The target is a bacterial DUF1436 family protein, possibly a single domain of it.

Target sequence: MYNDKDLVQLYFRKDRDILIIGSRTWDGPYKTCGFPTIVPYTTSNEILGKLIVDHFSRVDSFTSKDENANFFKELKGMSSWRKFAQAVGLICVWKTHHEYEMIYNVRNSDNSFSPDGKHCSHLSICSSEELIGAKAKELMGLQQEDTKSM

Starting nanobody, numbered sequentially along the chain: DVQLVESGGGLVQAGGSLRVSCAASGRTSSIYAMGWFRQAPGKEREFVAAINWSDDSTYYADSVKGRFTISRDSAKNTVYLQMNSLKPEDTAVYYCAAARYIIIDLADDDEYYKYWGQGTQVTVSS

In silico complex, binder last:
Amino acid sequence: MYNDKDLVQLYFRKDRDILIIGSRTWDGPYKTCGFPTIVPYTTSNEILGKLIVDHFSRVDSFTSKDENANFFKELKGMSSWRKFAQAVGLICVWKTHHEYEMIYNVRNSDNSFSPDGKHCSHLSICSSEELIGAKAKELMGLQQEDTKSM
Amino acid sequence: DVQLVESGGGLVQAGGSLRVSCAASGRTSSIYAMGWFRQAPGKEREFVAAINWSDDSTYYADSVKGRFTISRDSAKNTVYLQMNSLKPEDTAVYYCAAARYIIIDLADDDEYYKYWGQGTQVTVSS
């Protein structure tokens, strides 16, 4: 029972931006591929959803030459994975023939990410781009807001 | 591994026009955004204009809208800034900037540009 899943990763910094990048696997772990798209954190749900879908559309065209493990280094001041991982949250968006599965991830002490085990969303593959974006943003909102203005 | 060289700066009278150019070389196939910033003496560097290579969408600072036009020549990896109706306040060093990822609605933030030219002086006399 082997169903291929496609992966798009959403690295986000609240009150700043969302970095969107596709991933692919050939015979091992998923690898980030190509170049990211970066939008404001406040981008509309419809635009975010469209960009997620667009990144999924690129995945089948990637070869191993498209691997881009250092995608984050194109951001100013992001000289290492540790610096990047400590600055961002992560939503993993998985796609099958039937659904999108969006998983909220937490950063581990070694700066890897793993599912938090509590928070995910499942959407029909027929979902609108606005709904896809809305659910991704809903999960991003789970990250704690320690500073607030009344 | 991307080098940017500006050209076309100079002295011009108020009300006049000038075109500056920026040529990219090196690993240019993955450039997705280019723009212009400027810095006048004693001031912070400020955004002028940017163009997104994916769809040729353009962005302008309010102070230059209607007077400046950014364009590109995709065959030559070159971006241009046509500056019309120039004012003494436009006097600055103009810097070309580039990024190797798609930037949407953040084009005015210099944090997203990794590659920079050395600048070209534009002086507008009164």

All structures and outcomes are computational predictions, and none has been confirmed by experiment.

The R100Q+Y112D+Y115K mutant looks like a large step backward in predicted binding. In the starting design, these CDR3 positions supply a salt bridge from Arg100 and a hydrogen bond from Tyr115 to the target's helical Glu74, while Tyr112 hydrogen-bonds to target Asp17 and lies against Ile38 and Leu75. The mutant has no reliable pose. Losing the positive charge at 100 and placing a carboxylate near Asp17 are both plausible causes.

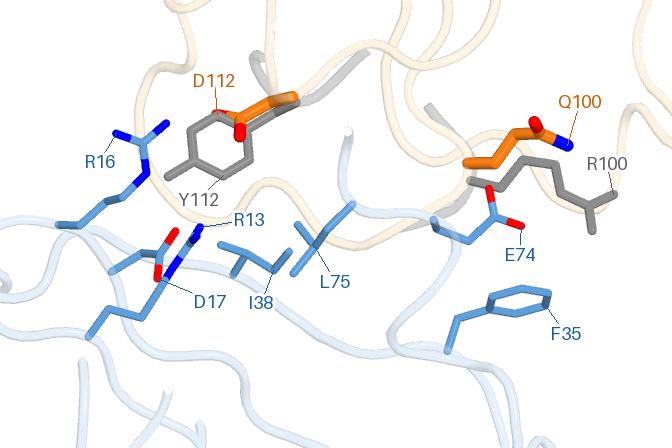
Y112D and R100Q overlaid on the earlier pose near target Asp17, Ile38, Glu74 and Leu75, with old side chains gray, new ones orange and target residues blue. Only one of the repeated predictions is pictured each time, with dashes for its possible hydrogen bonds; only those that persist from model to model count as bonds in the text.

For I104V+D105N+L106S, the predicted call is much worse. This stretch of CDR3 follows a target strand: Ile104 makes a backbone hydrogen bond with Ile38 and contacts Thr37, Val39 and Leu51, Asp105 touches Pro40, and Leu106 covers Ile38, Val39 and Pro40. The mutant cannot be placed with confidence, perhaps because valine and serine leave too much of this nonpolar surface uncovered.

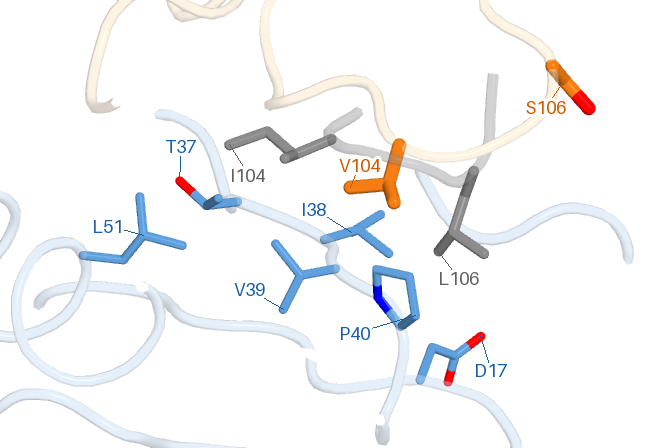
I104V and L106S beside target Thr37, Ile38, Val39, Pro40 and Leu51.

The binder is altered by Y32W+Y101N+D105M, and its predicted grip is greatly loosened. In the running best, Tyr32 of CDR1 rests on target Phe35, and Tyr101 of CDR3 sits among target Pro36, Ile38, Glu74 and Leu75. No dependable complex emerges. Small, polar asparagine seems a poor match for that largely hydrophobic site, although the bulkier tryptophan or the methionine near target Pro40 may contribute.

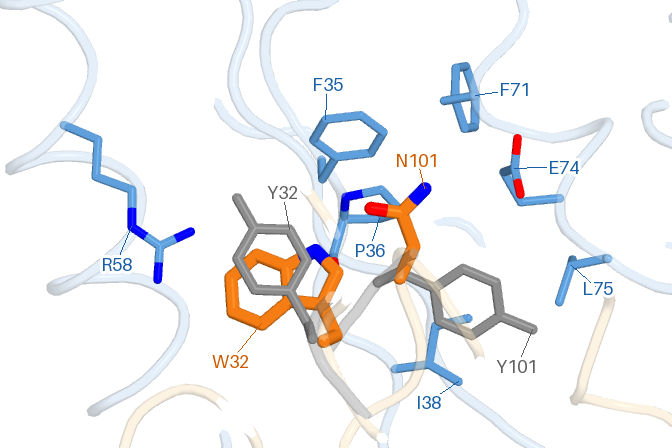
Y101N and Y32W overlaid on the earlier pose near target Phe35, Pro36, Ile38, Glu74 and Leu75.

The R100N+Y101F+L106R mutant appears to be a major setback in modelled binding. Its position on the target is uncertain, so no new contacts can be read. Phenylalanine keeps the ring at 101, whereas Asn100 cannot form a salt bridge with target Glu74 and Arg106 brings a charge to the nonpolar Ile38–Pro40 stretch. The latter two are the likelier causes.

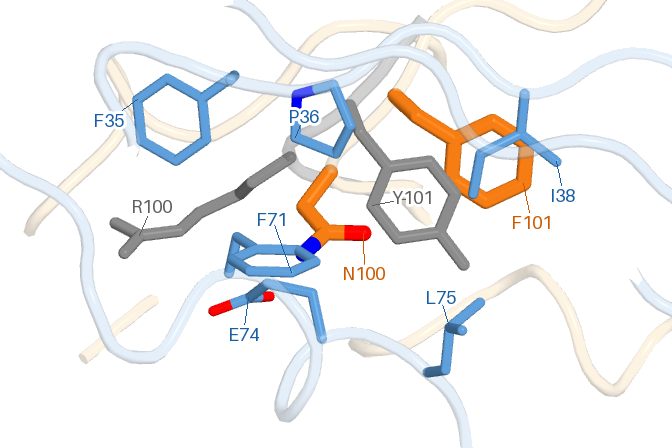
Y101F and R100N overlaid on the earlier pose near target Pro36, Ile38, Glu74 and Leu75.

For S30T+Y32Q+W53S, the computed verdict is better. Thr30 and Gln32 in CDR1 contact target Phe35 as their predecessors did, so an aromatic ring at 32 seems unnecessary. Position 53 in CDR2 makes no lasting contact before or after. Binder Tyr101 gains hydrogen bonds to the backbone of target Phe71 and Leu75, suggesting that CDR3 settles differently. All three substitutions enter the running best.

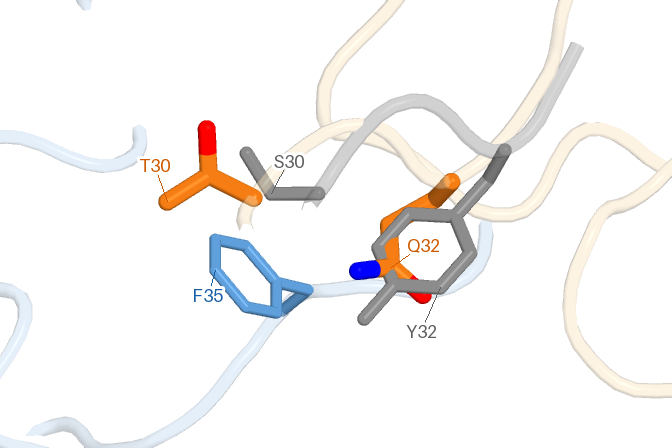
Y32Q and S30T beside target Phe35.

With R100S+Y101F+I104E, the binder's expected hold on the target weakens sharply. The model finds no convincing arrangement for the pair. Serine gives up the salt bridge to target Glu74, phenylalanine lacks the hydroxyl that Tyr101 can offer the target backbone, and glutamate puts a charge where Ile104 met target Val39 and Leu51. Burying that charge would probably be costly.

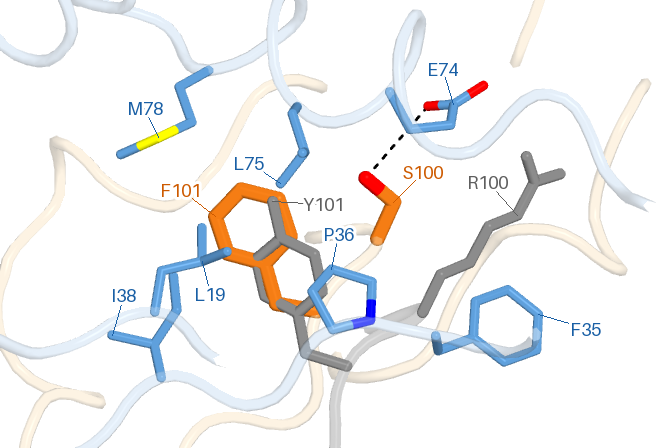
Y101F and R100S near target Leu19, Pro36, Ile38, Glu74 and Leu75.

The D105Y+L106D mutant looks like a long step backward in the prediction. Both original residues touch target Pro40, with Leu106 extending over Ile38 and Val39, and the mutant has no trustworthy pose. Aspartate would shed water at this hydrophobic patch with little in return, and the large tyrosine may also be hard to accommodate.

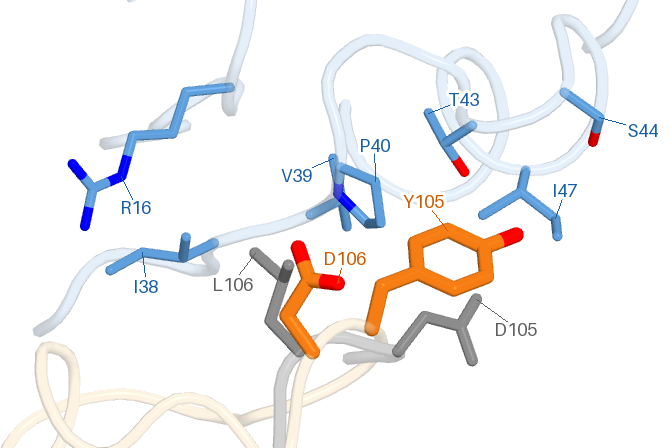
L106D and D105Y overlaid on the earlier pose near target Ile38, Val39 and Pro40.

For I104N+L106V, the predicted call is much worse. The binding mode is again unresolved. Asparagine makes position 104 polar beside target Val39 and Leu51, while valine keeps 106 hydrophobic but shortens its reach toward Ile38 and Pro40. Either polarity or lost bulk could explain the result.

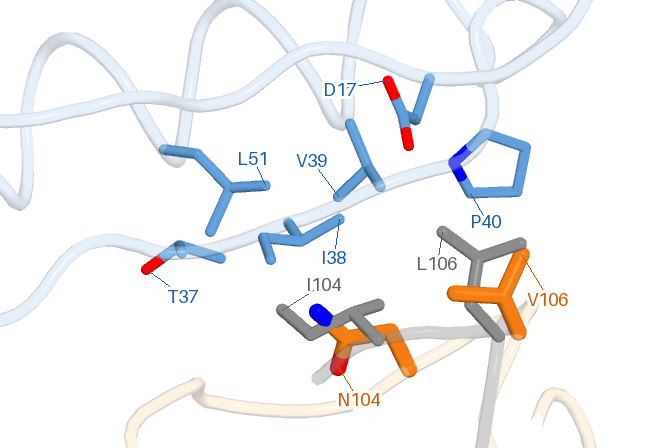
I104N and L106V overlaid on the earlier pose near target Ile38, Val39, Pro40 and Leu51.

The binder is altered by M34T+N52K+K114R, and its predicted grip is greatly tightened. Positions 34 in CDR1 and 52 in CDR2 have no persistent target contact in either form. In CDR3, Arg114 lies against target Glu74 without the salt bridge that Lys114 made, and Tyr115 now packs there too. Binder Ile104 loses touch with target Thr37 and Leu51. These contacts do not explain so large a gain, which might arise from loop shape. All three substitutions are carried forward.

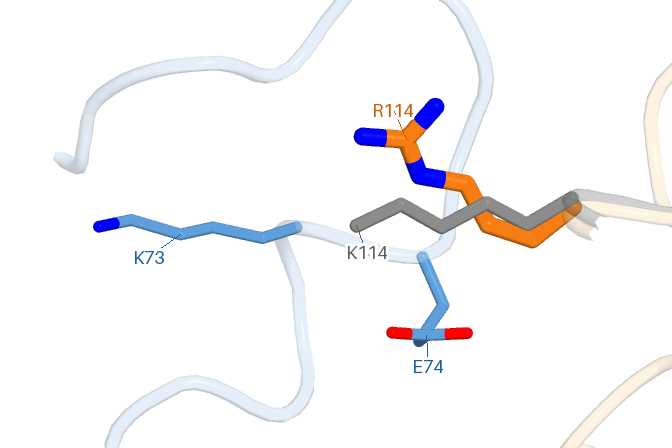
K114R beside target Lys73 and Glu74.

The Y101F+L106M+Y112V mutant looks like a severe setback for predicted binding. Phe101 retains the packing of tyrosine but loses its hydrogen bonds to the target backbone. Met106 keeps the contacts of leucine and adds target Asp17. Val112 reaches only target Ile38, giving up Leu75 and the hydrogen bond to Asp17, and binder Tyr115 leaves target Glu74. The shrunken footprint at 112 is a likely contributor, though it is not tested alone.

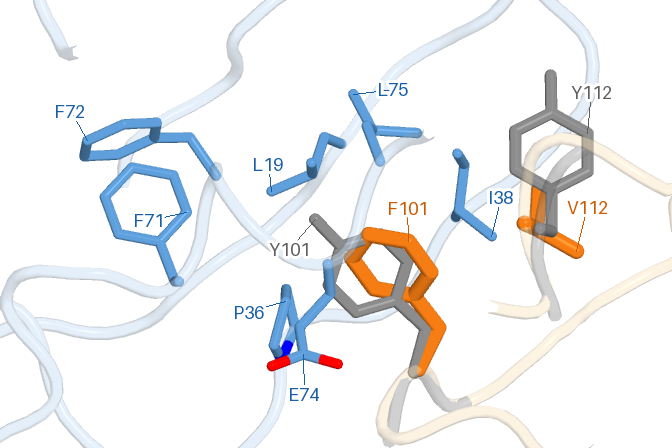
Y101F and Y112V near target Leu19, Pro36, Ile38, Phe71, Glu74 and Leu75.

For T30S+Y101F+D105G, the computed verdict is essentially no difference. Ser30 still touches target Phe35, and Gly105 only grazes Pro40. Phe101 loses target Leu19 and the backbone hydrogen bonds but keeps its other neighbors, while binder Ile104 regains Thr37 and Leu51. Unless opposing effects cancel, neither the hydroxyl at 101 nor the side chain at 105 matters much, which points to the accompanying substitutions in earlier Y101F mutants. The running best is unchanged.

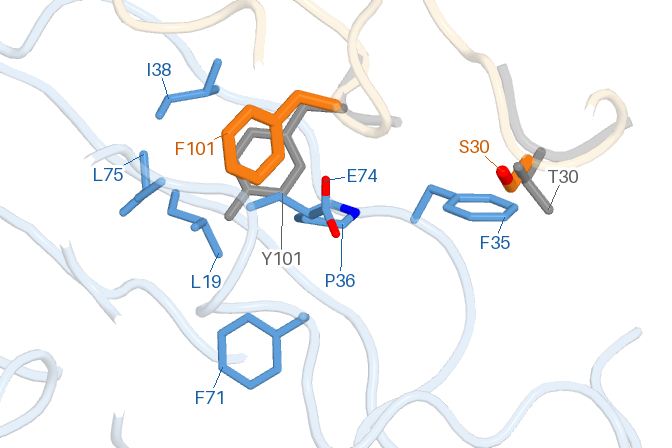
Y101F and T30S near target Leu19, Phe35, Pro36, Ile38, Glu74 and Leu75.

With T30I+R100I+D109Q, the modelled grip becomes far looser. Ile30 maintains contact with target Phe35, and CDR3 position 109 stays off the interface. Ile100 still touches target Glu74 but lacks the salt bridge and the Phe35 contact that Arg100 makes in the running best. Binder Tyr115 also loses Glu74, and Tyr101 loses its hydrogen bond to Leu75. Arg114 gains a salt bridge to Glu74, which apparently does not compensate.

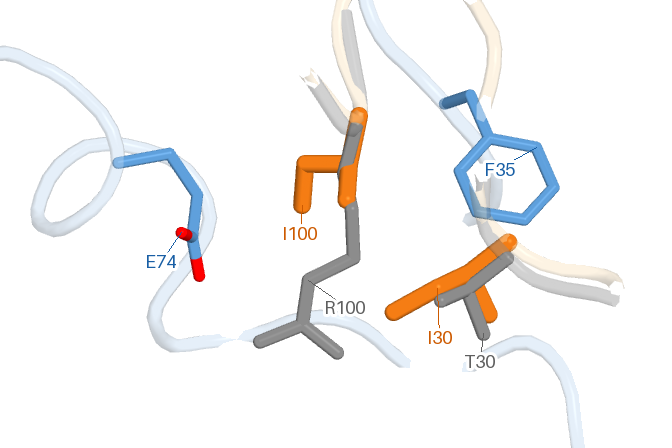
R100I and T30I beside target Phe35 and Glu74.

The Y101L+I102L+I104D mutant appears to be a large step backward in predicted binding. Leu101 keeps target Pro36, Ile38 and Glu74 but loses Leu19, Leu75 and the hydrogen bonds. Leu102 preserves the backbone pairing of Ile102 with target Pro36 and Ile38 and adds packing on Phe35 and Pro36. Asp104 disengages, forfeiting both Val39 and its backbone bond to Ile38, and the binder shifts on the target. A charge at 104 may be enough to peel this part of CDR3 off the strand.

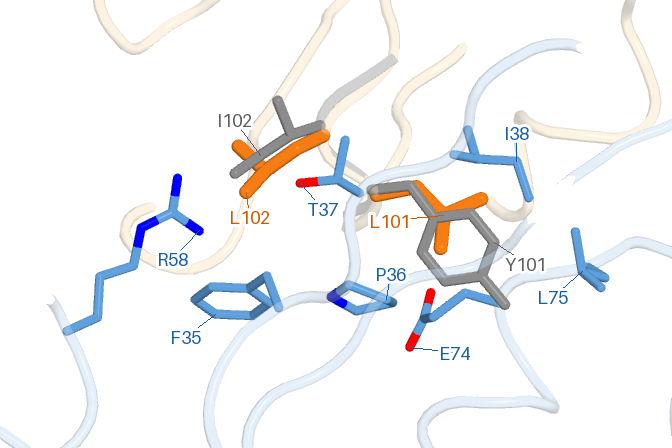
Y101L and I102L near target Phe35, Pro36, Thr37, Ile38, Glu74 and Leu75.

For A99S+Y101L, the predicted call is better. CDR3 position 99 has no stable target contact as either residue, and Leu101 again contacts only target Pro36, Ile38 and Glu74. Binder Ile102 gains target Phe35, and Glu111 forms a backbone hydrogen bond with target Lys76. Against this, Tyr115 leaves Glu74 and framework Arg45 approaches the like-charged Lys76. The smaller leucine may let the loop seat more closely, though Ser99 could also be responsible. Leucine at 101 is thus unlikely to explain the preceding mutant's loss by itself. Both substitutions join the running best.

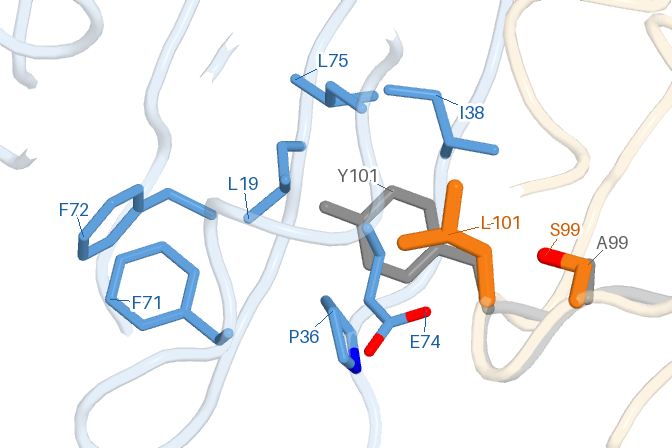
Y101L and A99S near target Leu19, Pro36, Ile38, Glu74 and Leu75.

The binder is altered by Q32N+L101F, and its predicted grip is loosened. The shorter Asn32 no longer holds target Phe35. Phe101 recovers target Leu19 and Leu75, and binder Arg100 picks up Phe35, but Ile102 loses Phe35 and Glu111 loses its packing on Lys76. Wider contact at 101 therefore does not guarantee a gain, and either substitution could account for the decline.

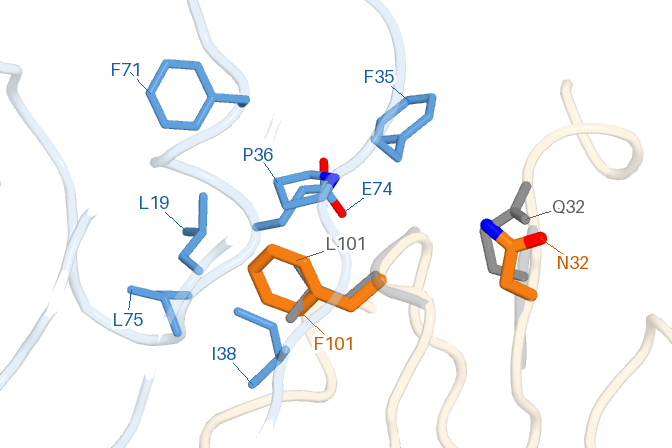
L101F and Q32N near target Leu19, Phe35, Pro36, Ile38 and Leu75.

The I103T+L106H mutant looks like a major setback in computed binding. In the running best, Ile103 of CDR3 rests on target Ile38, and Leu106 spans Ile38 to Pro40. The mutant yields no credible pose, probably because both replacements bring polar groups to the same hydrophobic strand.

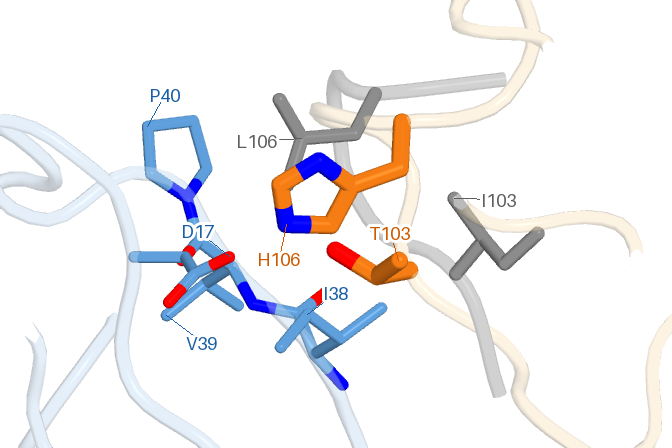
L106H and I103T overlaid on the earlier pose near target Asp17, Ile38, Val39 and Pro40.

The best design overall carries S30T+Y32Q+M34T+N52K+W53S+A99S+Y101L+K114R. It is predicted to bind far better than the starting nanobody, with a confidently modelled interface.

Final sequence: DVQLVESGGGLVQAGGSLRVSCAASGRTSTIQATGWFRQAPGKEREFVAAIKSSDDSTYYADSVKGRFTISRDSAKNTVYLQMNSLKPEDTAVYYCAASRLIIIDLADDDEYYRYWGQGTQVTVSS

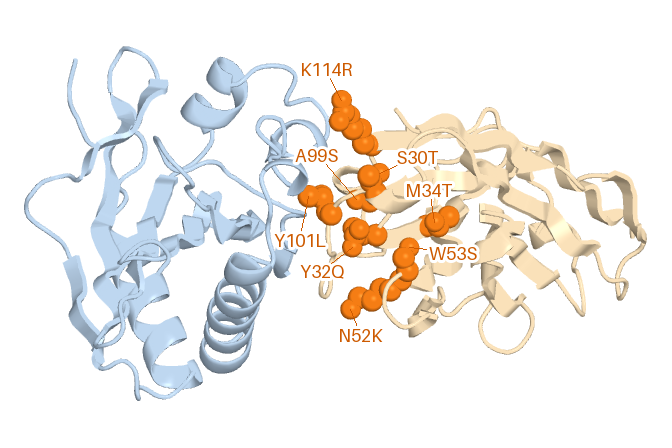
The final complex, with the target pale blue, the binder pale orange and side chains that differ from the start as orange spheres.

The predictions favor a CDR3 that runs along the target's Pro36–Pro40 segment, held by backbone hydrogen bonds from binder positions 102 and 104 and by aliphatic side chains at Ile102, Ile103, Ile104 and Leu106. Position 101 suits a sizable, largely hydrophobic residue, with leucine in the best design and its hydroxyl-bearing predecessor apparently dispensable. Around this core, the final model places Arg100 and Arg114 against target Glu74, the latter with a salt bridge. Binder Glu111 pairs with target Arg13 and Arg16, Tyr112 links target Asp17 to Ile38 and Leu75, and Thr30 and Gln32 rest on target Phe35. Position 105 seems able to do without a side chain.

The predictions disfavor polar, charged or shorter residues at 104 and 106, and the replacement of Arg100 or Tyr112. Every mutant that changes one of these four positions is computed to be far worse, although each also carries other substitutions, so the individual contributions remain inferences.